Researcher: The target is a monooxygenase from Actinomycetes: MAEIPIPSREFRRVLGGFASGVTVITAMVDGVPVGMTCQSFFSLSLDPPLVAFSPSRRSASYPLIRQSGSFCVNILEASQQALCEQFSRTGTDKWKGVSWTTGVTGSPLLEGALASIDCRLDQELETGDHYLTIGRVVELDAVEGREPLLFFNGGYERLCSTAA

The starting design is an antibody Fv: VH: QVQLVQSGAEVKKPGSSVKVSCKASGYTFTSDLIHWVRQAPGQGLEWMGIINPFNGNIYYNQRFKGRVTITADESTSTAYMELSSLRSEDTAVYYCARNNVDLGITDYWGQGTLVTVSS VL: DIVMTQTPLSLSVTPGQPASISCRSSQSLPGSLAIKRLHWYLQKPGQSPQLLIYKASNRASGVPDRFSGSGSGTDFTLKISRVEAEDVGVYYCMQFLPDQTTFGQGTKLEIK

How does it sit, numbering each chain sequentially?

Modeller: Nothing here is measured in a lab; structures and outcomes alike are computed. Heavy-chain F54, N55 and N57 meet the target around S68, G69, M28 and D30, while heavy-chain S31 and D102 hold target R120. Light-chain CDR-L1 reaches target E139 through D141, and CDR-L3 lies against target T102 through G106.

Researcher: The first round replaces light-chain D99, which touches and hydrogen-bonds to target T102. What's D99S likely to do to binding?

Modeller: Likely enhance it, so this becomes the reference, the design we build on. Serine keeps both contacts and adds a backbone hydrogen bond to target T102, perhaps because a smaller, uncharged side chain lets the loop settle closer. Heavy-chain D32 also gains a salt bridge to target R120, and heavy-chain N57 and Y59 pack against target M28.

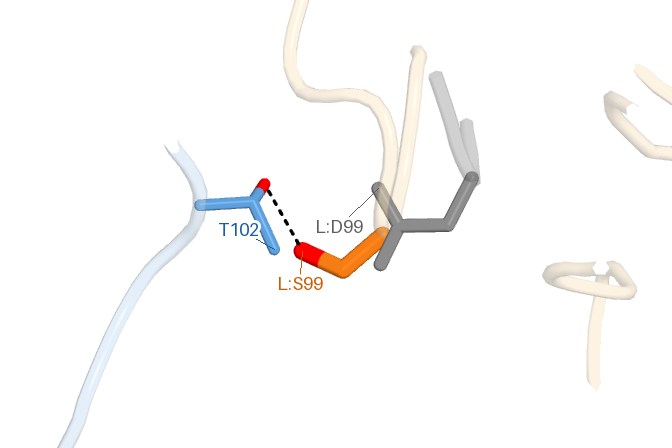
Light-chain D99S beside target T102, with the old side chain gray, the new one orange and the target blue. Dashes in these pictures mark polar contacts in a single prediction; the description keeps to bonds found in a majority of the models.

Researcher: Heavy-chain S31 bonds to target R120 through its backbone, while heavy-chain N100 has no stable contact. Is S31R with N100P predicted to improve on the reference?

Modeller: No, a large step backward. No reliable bound arrangement emerges. Proline might distort CDR-H3 by restricting its backbone, but this round cannot separate the two replacements.

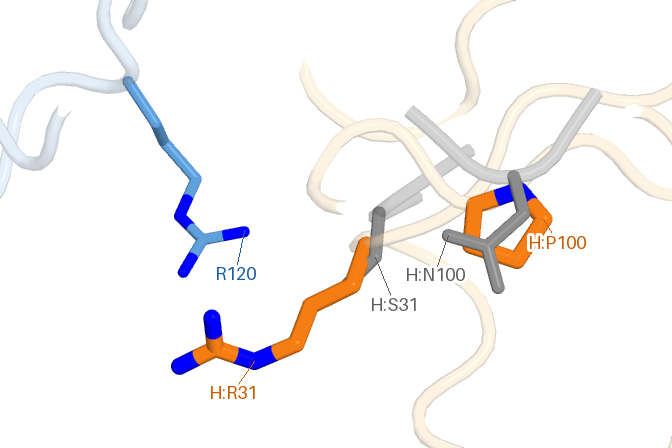
Heavy-chain S31R and N100P, with target R120.

Researcher: Light-chain S32 hydrogen-bonds to target D141 through both backbone and side chain. Would S32Y strengthen the grip?

Modeller: No, the predicted grip is much weaker, and the antibody's placement becomes uncertain. The aromatic ring may be too bulky for this close approach to the target strand.

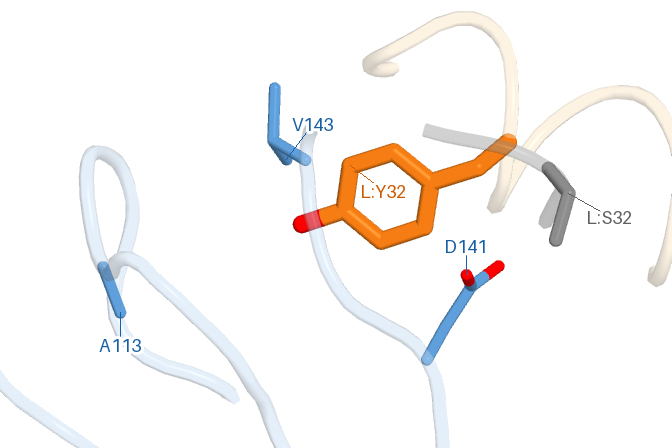
Light-chain S32Y, with target A113, D141 and V143.

Researcher: Take heavy-chain S31E, at the backbone contact with target R120, plus heavy-chain I105A, at a CDR-H3 position with no lasting contact. Is that neutral for binding?

Modeller: No, it's predicted to be detrimental. The backbone bond survives, and heavy-chain V101 shifts from target T105 to V138, but the light chain loses packing against target D141 and T102. Glutamate might crowd the binder's other acids near target R120, or alanine might remove support within the loop.

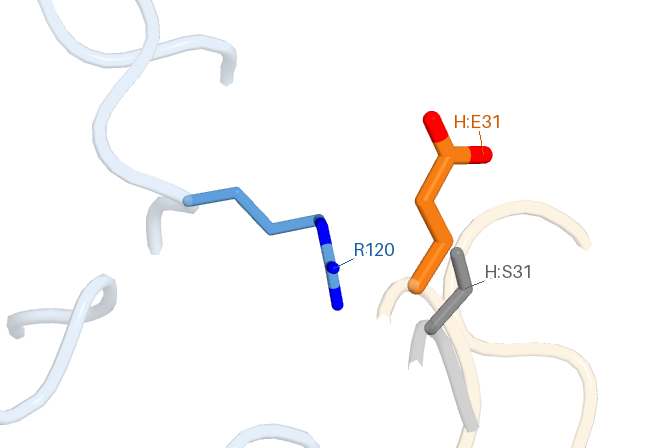
Heavy-chain S31E, with target R120.

Researcher: Light-chain S99 rests against target T102 and hydrogen-bonds to it. What's S99G likely to do to binding?

Modeller: Likely diminish it greatly, leaving no dependable docking. Glycine removes the hydroxyl and frees the backbone, so smallness alone is probably not what suits this position.

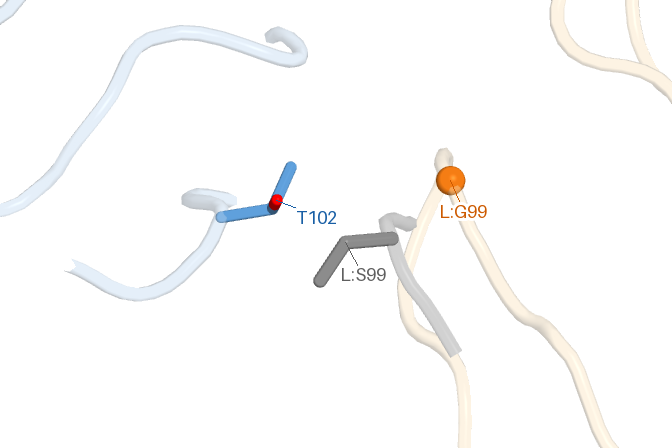
Light-chain S99G, with target T102.

Researcher: In heavy-chain CDR-H3, N99 grazes target V104, and D102 forms salt bridges with target R120 and R136. Is N99F with D102E a predicted improvement?

Modeller: No, a step backward. Phenylalanine packs against target V104, but glutamate loses the salt bridges and only brushes target R136 and V138. Heavy-chain V101 trades target V104 and T105 for V138, and heavy-chain Y59 loses its packing with target T102. The longer acid may misplace its charge, though neither replacement is tested alone.

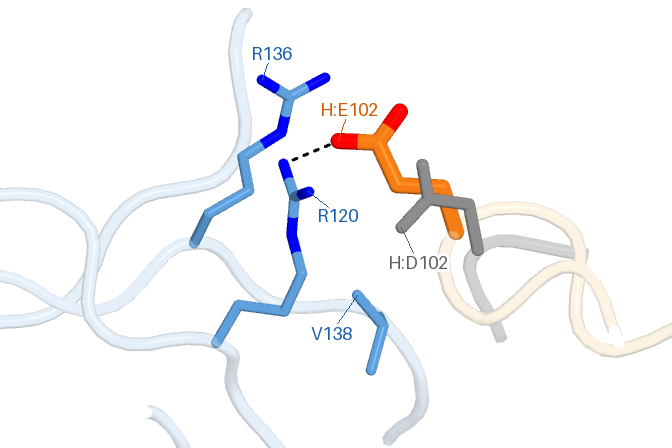
Heavy-chain D102E, with target R120, R136 and V138.

Researcher: Return to heavy-chain S31 and its backbone bond to target R120. Would S31R alone strengthen the grip?

Modeller: Yes, it strengthens predicted binding and joins light-chain D99S in the reference. Arginine keeps the bond and packs against target R120. That brings like charges together, but arginines can stack, and heavy-chain D32 and D102 may offset the repulsion. This also points to heavy-chain N100P as the trouble in the earlier pair.

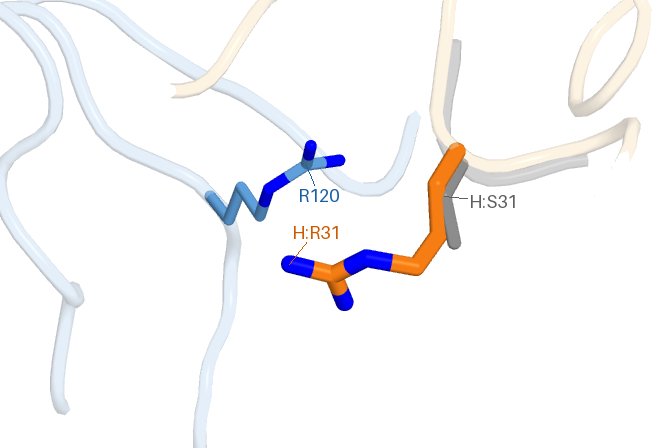
Heavy-chain S31R, with target R120.

Researcher: Heavy-chain N55 touches and hydrogen-bonds to target S68, as light-chain S99 does to target T102. Is heavy-chain N55Q with light-chain S99D neutral?

Modeller: No, it's computed to be strongly detrimental. Glutamine bonds to the backbone of target Q67 and S68 but loses the S68 side-chain bond, and heavy-chain N57 loses its hold on target M28 and V29. Aspartate gives up the backbone bond to target T102. New light-chain packing against target E139 and V104 does not compensate. Undoing the earlier gain probably contributes, and the longer amide may also displace CDR-H2.

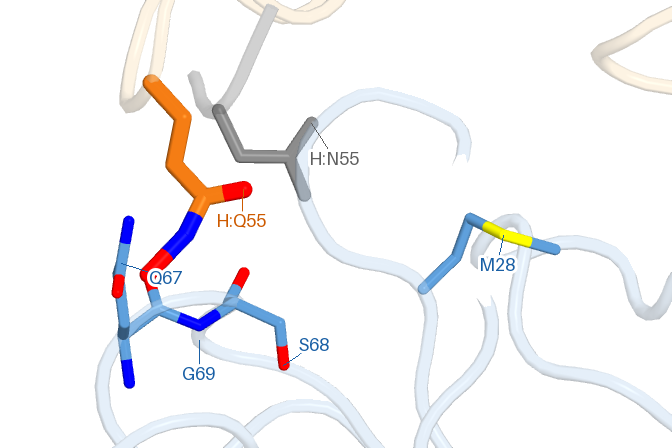
Heavy-chain N55Q, with target M28, Q67, S68 and G69.

Researcher: Heavy-chain D32, in CDR-H1, forms a salt bridge with target R120. What's D32Y likely to do to binding?

Modeller: Likely diminish it sharply. Tyrosine finds no stable partner, heavy-chain R31 stops packing against target R120, and some heavy-chain contact with target S68 and V104 goes too. That fits the idea that the acid helps the two arginines sit together.

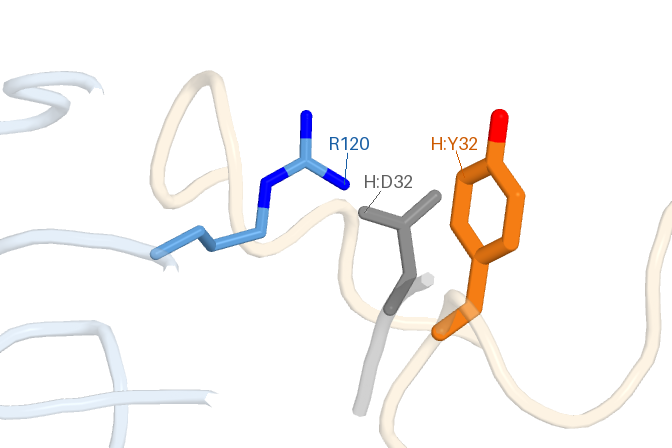
Heavy-chain D32Y, with target R120.

Researcher: Light-chain P98 nestles against target T102, G103, V104 and G106. Is P98S predicted to improve on the reference?

Modeller: No, a big step backward. Serine hydrogen-bonds to target T102 and G103, but the ring's packing is gone, and the heavy chain loses contacts with target S68, V29 and T102. Proline's shape and rigidity seem to matter more here than added polar bonds.

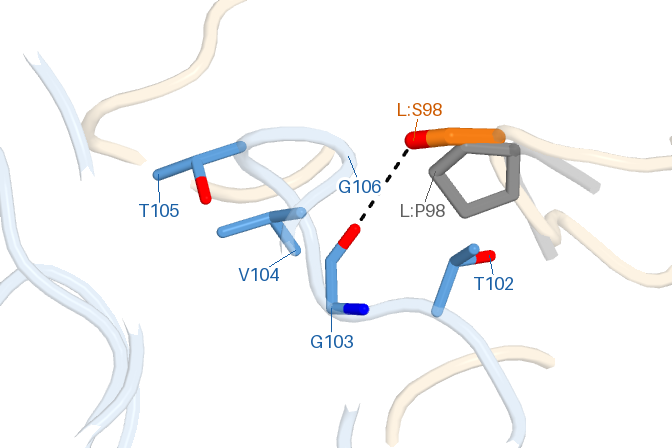
Light-chain P98S, with target T102 through G106.

Researcher: Back at light-chain S99, with its hydrogen bonds to target T102, would S99I strengthen the grip?

Modeller: No, the modelled grip weakens severely, with no trustworthy placement. Isoleucine's side chain cannot hydrogen-bond, and its branching may crowd the threonine.

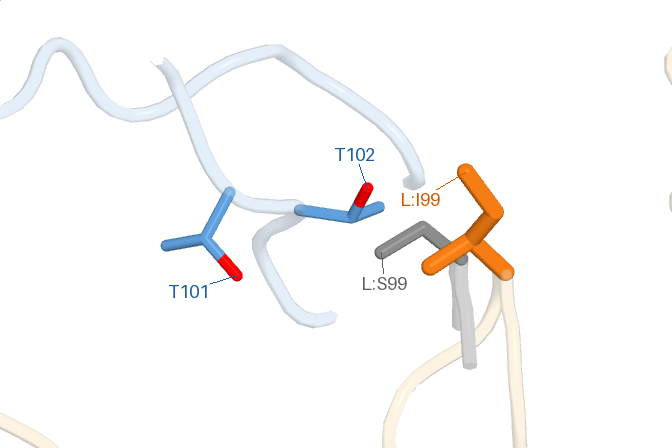
Light-chain S99I, with target T101 and T102.

Researcher: Heavy-chain G104 just brushes target V104, and light-chain S32 hydrogen-bonds to target D141. Is heavy-chain G104L with light-chain S32N neutral?

Modeller: No, it's expected to be very detrimental, and the complex is too uncertain to read contacts from. CDR-H3 may need glycine's flexibility or small size, but this pair alone cannot assign the blame.

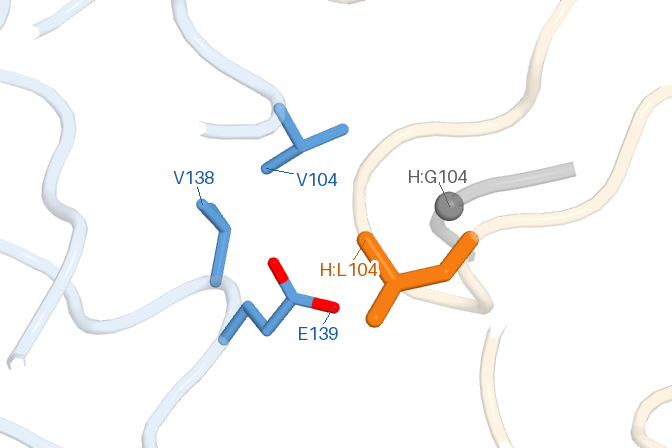
Heavy-chain G104L, with target V104, V138 and E139.

Researcher: Heavy-chain D102 pairs with target R120, and light-chain P98 fits against the target stretch around G103. What are heavy-chain D102Y and light-chain P98Y together likely to do to binding?

Modeller: Likely diminish it drastically. No convincing bound position remains. One tyrosine removes a charge partner and the other replaces a compact ring with a bulky one, so either could be responsible.

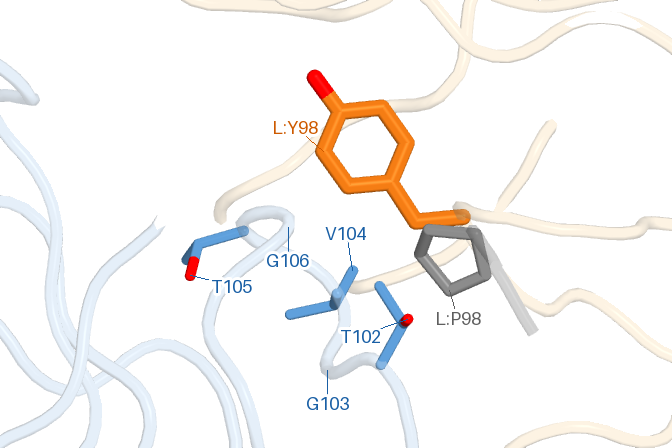
Light-chain P98Y, with target T102 through G106.

Researcher: Heavy-chain L33, in CDR-H1, scarcely reaches target V104, while light-chain S32 bonds to target D141. Is heavy-chain L33F with light-chain S32N a predicted improvement?

Modeller: Yes, an improvement, and both enter the reference. Phenylalanine packs against target T105, while asparagine keeps only the backbone bond to target D141. Heavy-chain N55 loses some contact with target S68, and heavy-chain V101 stops packing against target V104. The ring may fill space that leucine leaves open, but the contacts don't fully explain the gain, and neither replacement is isolated. Since asparagine is tolerated here, heavy-chain G104L looks the likelier culprit in the earlier pairing.

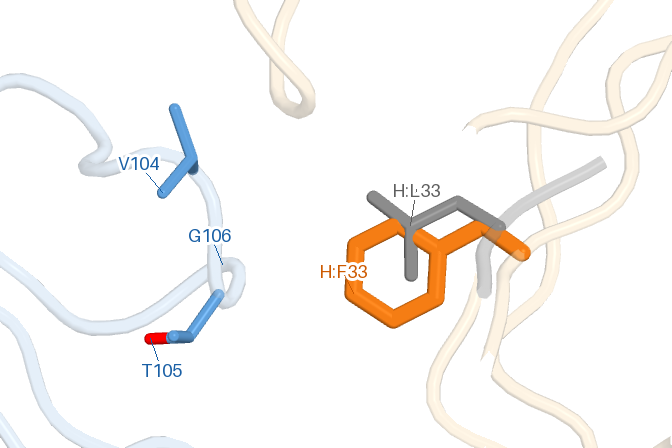
Heavy-chain L33F, with target V104, T105 and G106.

Researcher: Which design comes out best overall?

Modeller: The one with heavy-chain S31R and L33F and light-chain S32N and D99S. It is predicted to bind far better than the start, with a confidently modelled interface: VH: QVQLVQSGAEVKKPGSSVKVSCKASGYTFTRDFIHWVRQAPGQGLEWMGIINPFNGNIYYNQRFKGRVTITADESTSTAYMELSSLRSEDTAVYYCARNNVDLGITDYWGQGTLVTVSS VL: DIVMTQTPLSLSVTPGQPASISCRSSQSLPGNLAIKRLHWYLQKPGQSPQLLIYKASNRASGVPDRFSGSGSGTDFTLKISRVEAEDVGVYYCMQFLPSQTTFGQGTKLEIK

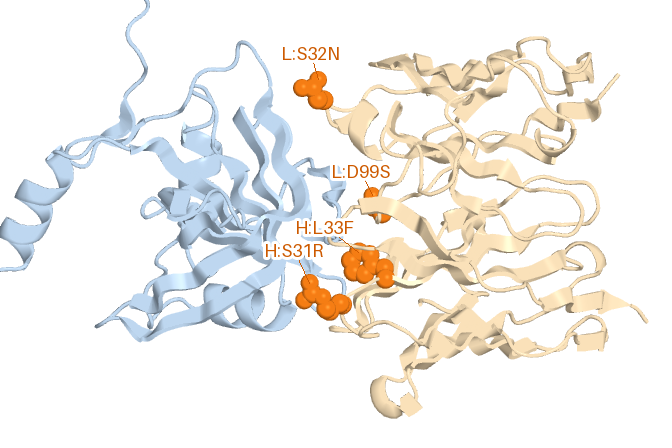
The whole final complex, with the target pale blue, the binder pale orange and the side chains that differ from the start as orange spheres.

Researcher: What does this target want from a binder?

Modeller: Around target R120, the predictions favor aspartates at heavy-chain 32 and 102, with arginine at heavy-chain 31 packing alongside. Along target T102 through G106, they favor proline at light-chain 98 and a small hydrogen-bonding side chain at light-chain 99, where serine beats aspartate, glycine and isoleucine. Phenylalanine at heavy-chain 33 and asparagine at light-chain 32 are favored as a pair.

Light-chain K36 and R37 supply positive charges for target D141 and E139, and heavy-chain CDR-H2 covers target M28 and S68, though of those binder positions only heavy-chain 55 is varied.

The predictions disfavor tyrosine at position 32 of either chain, and trading the light-chain proline's packing for hydrogen bonds. Every variant that alters heavy-chain CDR-H3 also fares worse, though each carries two replacements, so leaving that loop intact is the more tentative lesson.